Q: The target is a bacterial WYL domain-containing protein: MNPAICQAIRERRILAFTYDGHPRIVEPHCYGLTRTGKEAIRCYQTGGSGVRPDATPWHLMTVSKMIGLQILEDSFSTSRPGYKRGDEHMTTIFEQL

The starting minibinder is: NDAEQLAQMSPEQALAFMQSILDYVRRRAAARGQHQQQQQQLSEAELEREMGRYLSRRFFKALLKNYRKYRRSQRRSQ

Structure prediction before any mutation:
């Protein structure tokens, strides 16, 4: 469990990292453990690449696959449409909006 | 930790990462009505100042070094 990620969610900070070979700039919404015990973040992608034109910008991304994770000073104001607390894919939630 | 994470990033990925941050910074500046210096050539000091608002200095310097190495290799490949 990374406390800096928890703090970033509490403060609604923007995250930037590389994931699956693409730069990602995201709004983190929920941080927890999946059923397989992997740490993951439910996030909404606002920049970078790797999102198909007809695909949702919502992701469930595994923390261990994030390269160059940076917590930016900029913040977002509110959760994105479609966000629900209590992410069904997580067995433990460390922090959420 | 920054050095370790950057070792996993290819030069092409480092370039794409820096470009995405610059695009994000530009979009944020435009949204705040602070878009006064568009499309102007930026000195390295100006770029460092802009990126430093969003990245740690250590991480940004490592990215810039990797980017410069990438640019040099591309010129040799011409």
């Amino acid at each position: 469990m990374n406390p800096a990620i928890c703090q970033a969610i509490r403060e609604r900070r923007i995250l930037a990292f590389t994931y699956d070979g693409h730069p990602r700039i995201v709004e983190p919404h929920c941080y927890g453990l999946t059923r397989t015990g992997k740490e993951a973040i439910r996030c909404y992608q606002t920049g970078g690449s790797g999102v198909r034109p007809d695909a949702t910008p919502w992701h469930l991304m595994t923390v261990s696959k994030m390269i160059g994770l940076q917590i930016l000073e900029d913040s977002f104001s509110t959760s994105r449409p479609g966000y629900k607390r209590g992410d069904e894919h997580m067995t433990t939630i460390f922090e959420q909006l | 930790n920054d050095a370790e994470q950057l070792a996993q990033m290819s030069p092409e990925q480092a370039l794409a990462f820096m470009q995405s941050i610059l695009d994000y910074v530009r979009r944020r500046a435009a949204a705040r009505g602070q878009h006064q210096q568009q499309q102007q050539q930026l000195s390295e000091a100006e770029l460092e100042r802009e990126m430093g608002r969003y990245l740690s200095r250590r991480f940004f310097k490592a990215l810039l070094k990797n980017y410069r190495k990438y640019r040099r290799s591309q010129r040799r490949s011409q």

A: All structures and binding outcomes here are computed, not measured.

Q: In the first step, what is the expected effect of Q13Y+R53Q on binding?

A: It is expected to weaken binding. Binder Q13 only grazes target G21, as R53 does target E73. The variant cannot be placed reliably on the target, so contacts don't explain the loss. The starting design remains the template, the best so far.

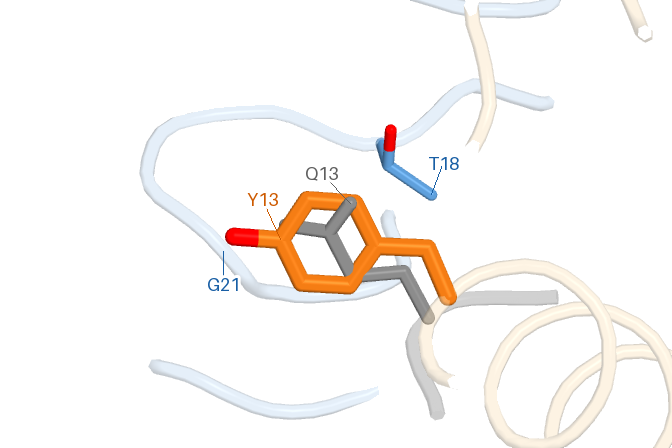
Q13Y near target T18 and G21, with the old side chain gray, the new one orange and target residues blue. Only one of the repeated predictions is pictured each time, with dashes for its possible hydrogen bonds; the description keeps to bonds found in a majority of the models.

Q: Is there any binding benefit from N1S?

A: Neither benefit nor harm is predicted. The binder's first residue makes no lasting target contact as asparagine or serine, and the template stays.

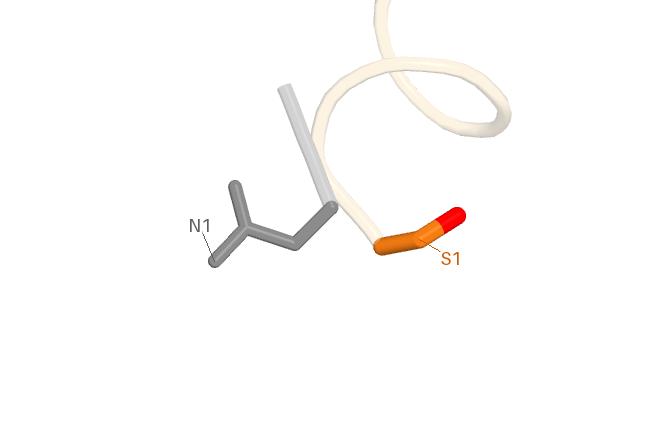
N1S, with no target residue close enough to draw.

Q: How does Y24H+Y54Q compare with the template?

A: It probably outperforms it, and becomes the new template. In binder helix 2, histidine keeps Y24's hydrogen bond to target D74 but gives up its contact with target I14 and I25. In helix 3, Q54 lies against target L72 and D74 as the tyrosine did, and adds hydrogen bonds to the D74 side chain and the E73 and D74 backbone. An amide both donates and accepts hydrogen bonds, which plausibly suits this loop, though neither mutation can be credited alone. Binder R28 also gains a hydrogen bond to the target's S75 backbone, while R27 loses one to T46.

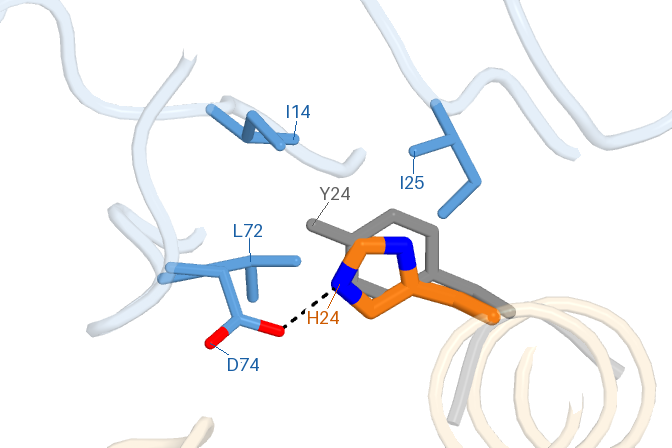
Y24H beside target I14, I25, L72 and D74.

Q: What should R27L do to binding?

A: Little change is expected, so R27 stays. This arginine now only brushes target T46 and G47, and leucine makes no steady contact, suggesting there is little to lose.

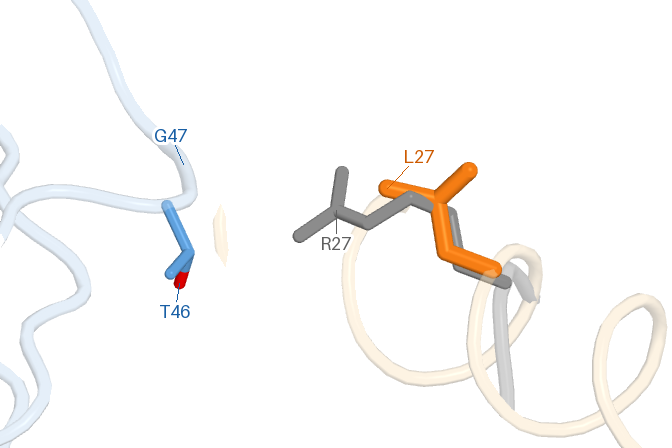
R27L near target T46 and G47.

Q: Does Q13R+L55F bring any benefit?

A: No, it is a large predicted liability and is dropped. Binder residue 13 still just skims target G21, and loop residue 55 still rests on target Q70. Binder H24 gains contact with target I14 and I25, but S56 loses its backbone hydrogen bond to Q70. The bulkier ring may displace the binder's loop, although Q13R could also be responsible.

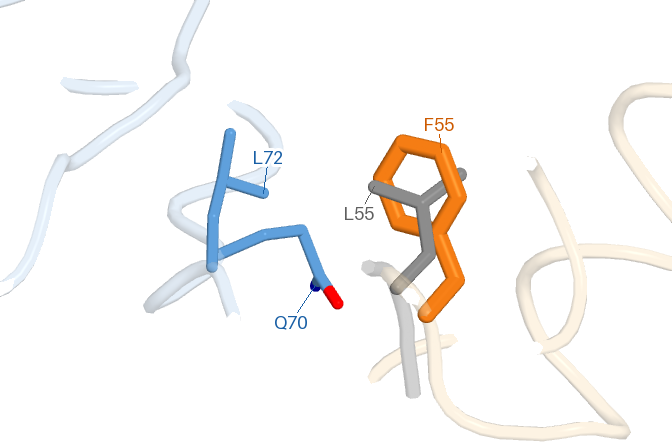
L55F beside target Q70 and L72.

Q: How does H24Q measure up?

A: It probably matches the template, which keeps H24. Glutamine trades close packing with target D74 for contact with target I25 while preserving the hydrogen bond to D74. That shared bond may be what counts.

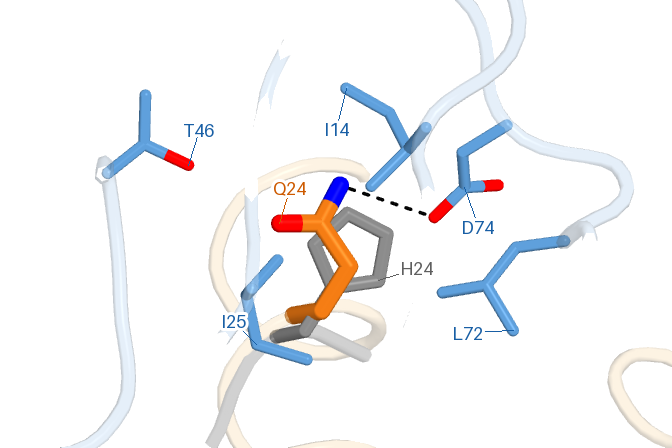
H24Q among target I14, I25, T46, L72 and D74.

Q: What effect is expected from S20A?

A: Essentially none is predicted, and S20 stays. Both small side chains fit from helix 2 against target P23 and I25, so the hydroxyl seems dispensable.

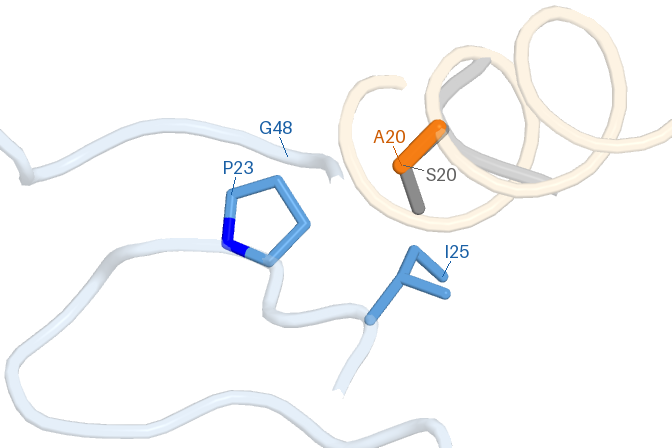
S20A near target P23, I25 and G48.

Q: Is anything gained from Q8K+F17Y?

A: Yes, there is a predicted benefit, and both mutations join the template. In helix 1, lysine settles against target I67, which Q8 hardly reached. Binder Y17 keeps the ring's contact with target A16 and F17 and adds hydrogen bonds to the backbone of target A16 and G68. Binder H24 also meets target L72. A hydroxyl anchoring an already seated ring is a plausible gain, but the lysine may contribute too.

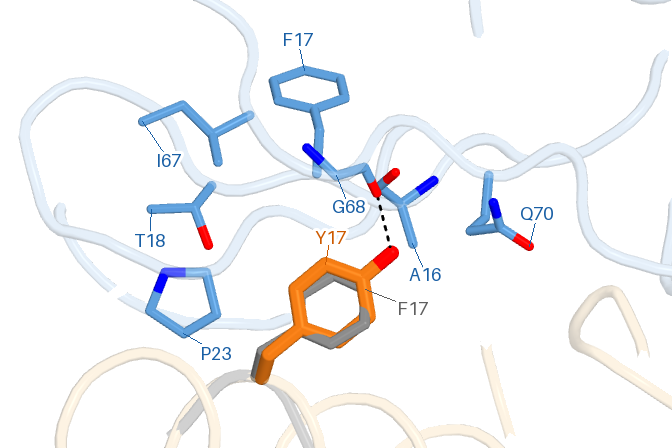
F17Y among target A16, F17, T18, P23, I67, G68 and Q70.

Q: How does V25I fare against that template?

A: It probably does better, and is carried forward. Binder residue 25, in helix 2, has no steady target contact in either form. Elsewhere, binder R53 gains a salt bridge with target D74 and H24 leaves target L72. The extra carbon may adjust the binder's own packing, but no direct contact explains the gain.

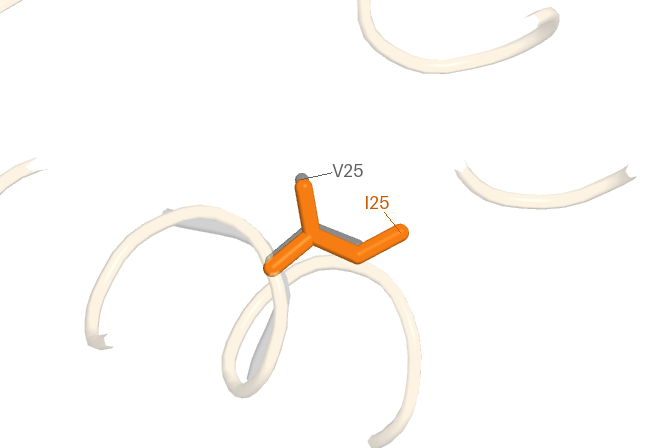
V25I, with no target residue close enough to draw.

Q: What is D2H+Q54R expected to do?

A: Binding is expected to fall sharply, so the template stands. Binder residue 2 stays at the fringe of target Q70. R54 makes no stable contact, forfeiting glutamine's hydrogen bonds to target E73 and D74. Binder R53 loses its salt bridge and I21 leaves target L72. The lost bonds are the likelier cause, though this step cannot separate the mutations.

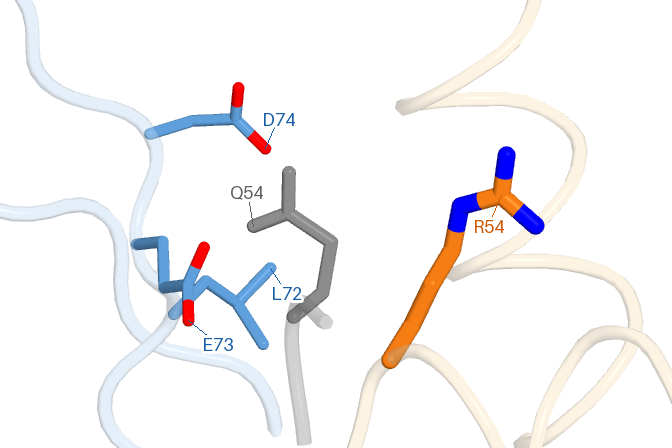
Q54R near target L72, E73 and D74.

Q: Does D2H+Q34L offer any benefit?

A: No, it is a predicted liability and is left behind. Binder residue 2 grazes target Q70 either way, and loop residue 34 has no steady target contact. The contacts don't account for the drop.

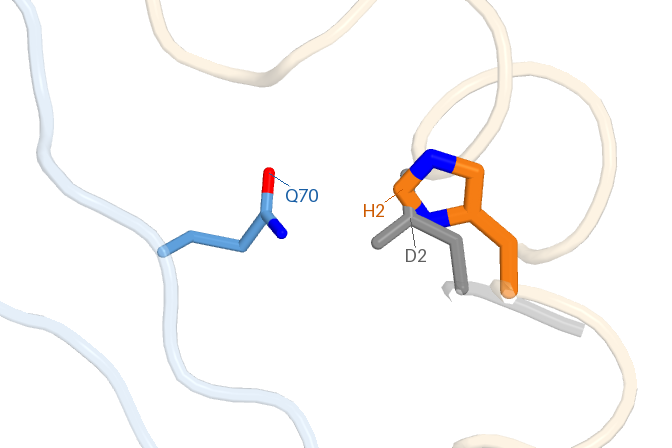
D2H near target Q70.

Q: How does I21T compare with the template?

A: It probably underperforms, so I21 stays. Isoleucine reaches from helix 2 to target L72, whereas threonine only brushes target I25, and binder S20 loses its contact with that residue. A shorter, more polar side chain seems to cover this hydrophobic patch poorly.

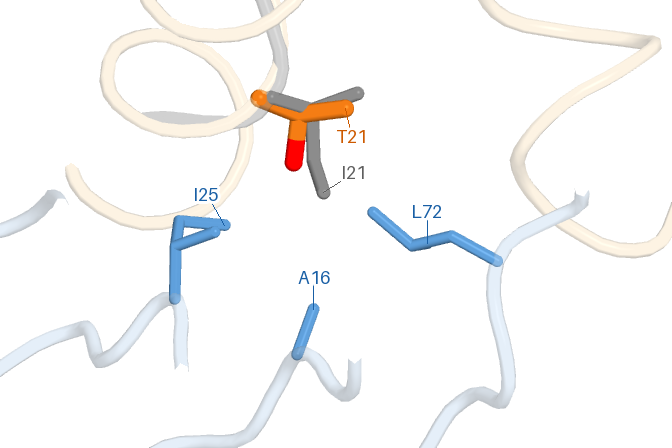
I21T near target A16, I25 and L72.

Q: What is the expected effect of E50Q+Q54R?

A: Much weaker binding is expected, and neither is kept. E50Q removes a binder negative charge close to target D74, and R54 forms a salt bridge with D74. Both sound favorable, but Q54's backbone-directed hydrogen bonds and L72 contact vanish, along with binder R53's salt bridge and S56's hydrogen bond to target Q70. Charge matching apparently cannot make up for that.

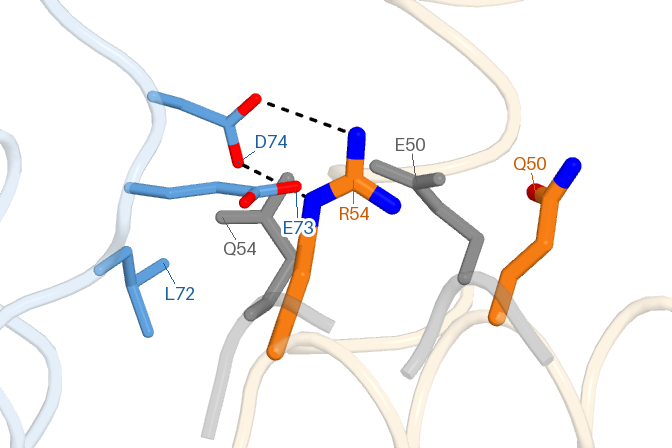
Q54R+E50Q near target L72, E73 and D74.

Q: Is there any benefit from Y17D+Q54L?

A: No, the predicted harm is large, and the template holds. The variant has no dependable modelled position, so its contacts are unknown. Aspartate lacks the ring that sits on target A16 and F17, and leucine's side chain cannot hydrogen-bond to target E73 or D74. Either could matter.

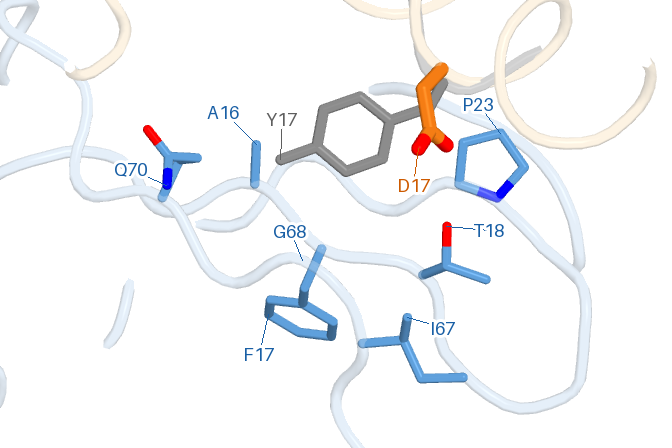
Y17D, laid onto the earlier design's pose, among target A16, F17, T18, P23, I67, G68 and Q70.

Q: Where does S20A+Q54R stand against the template?

A: It probably falls far short, and is dropped. Binder A20 still meets target P23 and I25, but R54 scarcely reaches target L72 and D74. Binder R53's salt bridge and S56's hydrogen bond to target Q70 go too. Since S20A was neutral on an earlier template, suspicion falls on the arginine.

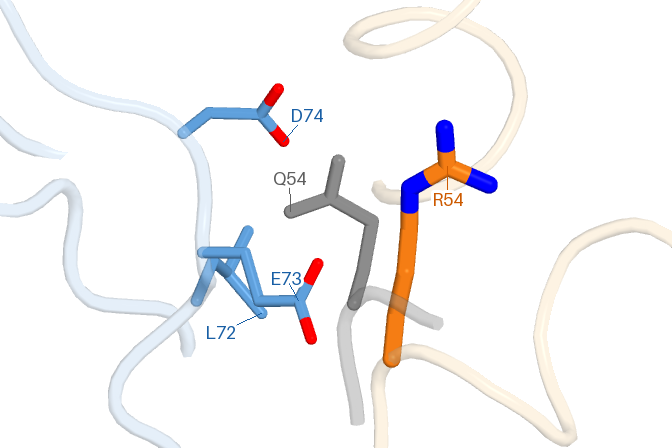
Q54R beside target L72, E73 and D74.

Q: What should Q54R do alone?

A: It is expected to weaken binding greatly, so Q54 stays. Arginine lies against target D74 and forms a salt bridge, but loses the L72 contact and the hydrogen bonds to the target backbone, while binder R53's bridge disappears. This mutation is damaging by itself, probably because the longer side chain cannot reproduce glutamine's fit.

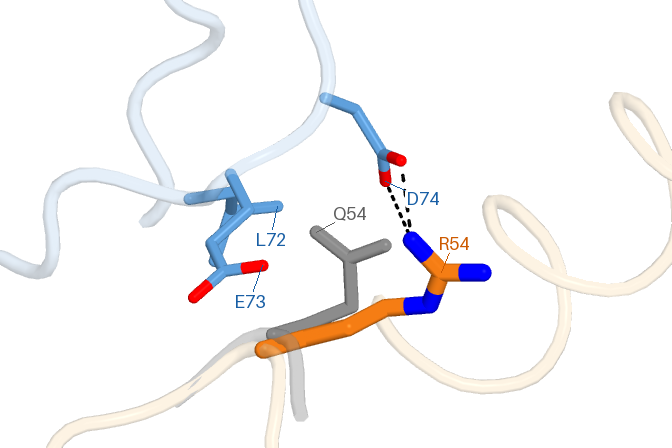
Q54R with target L72, E73 and D74.

Q: Does D2H+R71K help?

A: No, it is predicted to hurt, and is not kept. Binder residue 2 remains marginal to target Q70, and residue 71 in helix 4 has no steady target contact, so the interface offers no explanation. Every variant with D2H loses ground, but it never appears alone.

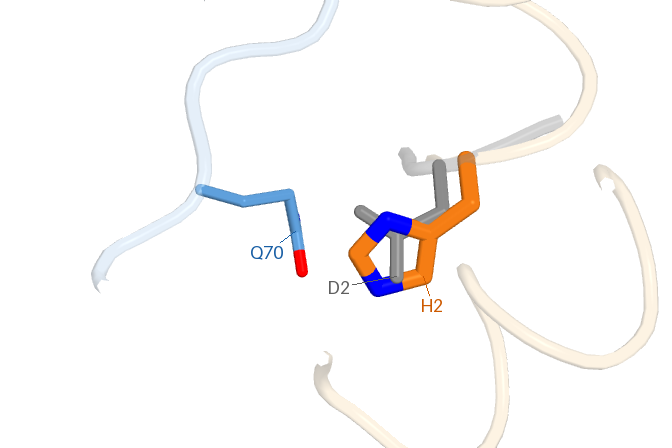
D2H beside target Q70.

Q: Which design is best overall?

A: The template carrying Q8K+F17Y+Y24H+V25I+Y54Q is predicted to bind far better than the start, with a confidently modelled interface. Its sequence is: NDAEQLAKMSPEQALAYMQSILDHIRRRAAARGQHQQQQQQLSEAELEREMGRQLSRRFFKALLKNYRKYRRSQRRSQ

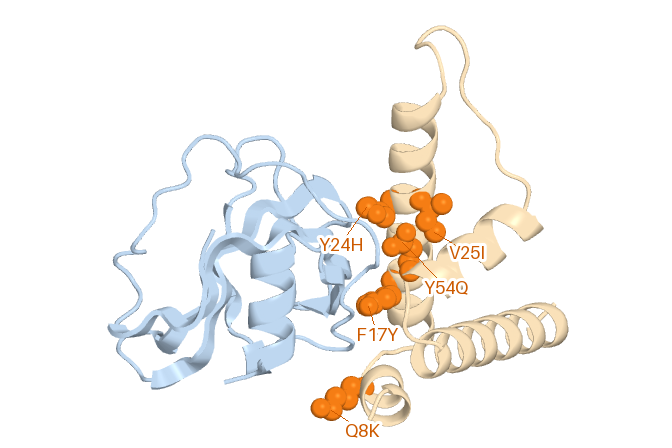
The final complex, with the target pale blue, the binder pale orange and side chains that differ from the start as orange spheres.

Q: What does this target want from a binder?

A: The predictions favor hydrogen-bonding partners around the target's L72–S75 loop. That means glutamine at binder 54, a donor such as histidine or glutamine at 24, and arginines at 28 and 53 pairing with target D74.

On the neighboring surface, they favor tyrosine at binder 17, bonded to the backbone of target A16 and G68, a small residue at 20 against target P23 and I25, and hydrophobic isoleucine at 21 against target L72. Isoleucine at binder 25 seems to help indirectly. Binder K8 and M9 cover target I67, Q5 meets G68, and L55, S56 and F59 hold Q70.

The predictions argue against arginine at binder 54, even when it forms a salt bridge, and against threonine at 21. Q13Y, R53Q, Q13R, L55F, Y17D, Q54L and D2H also warrant caution, though their costs are seen only in combinations.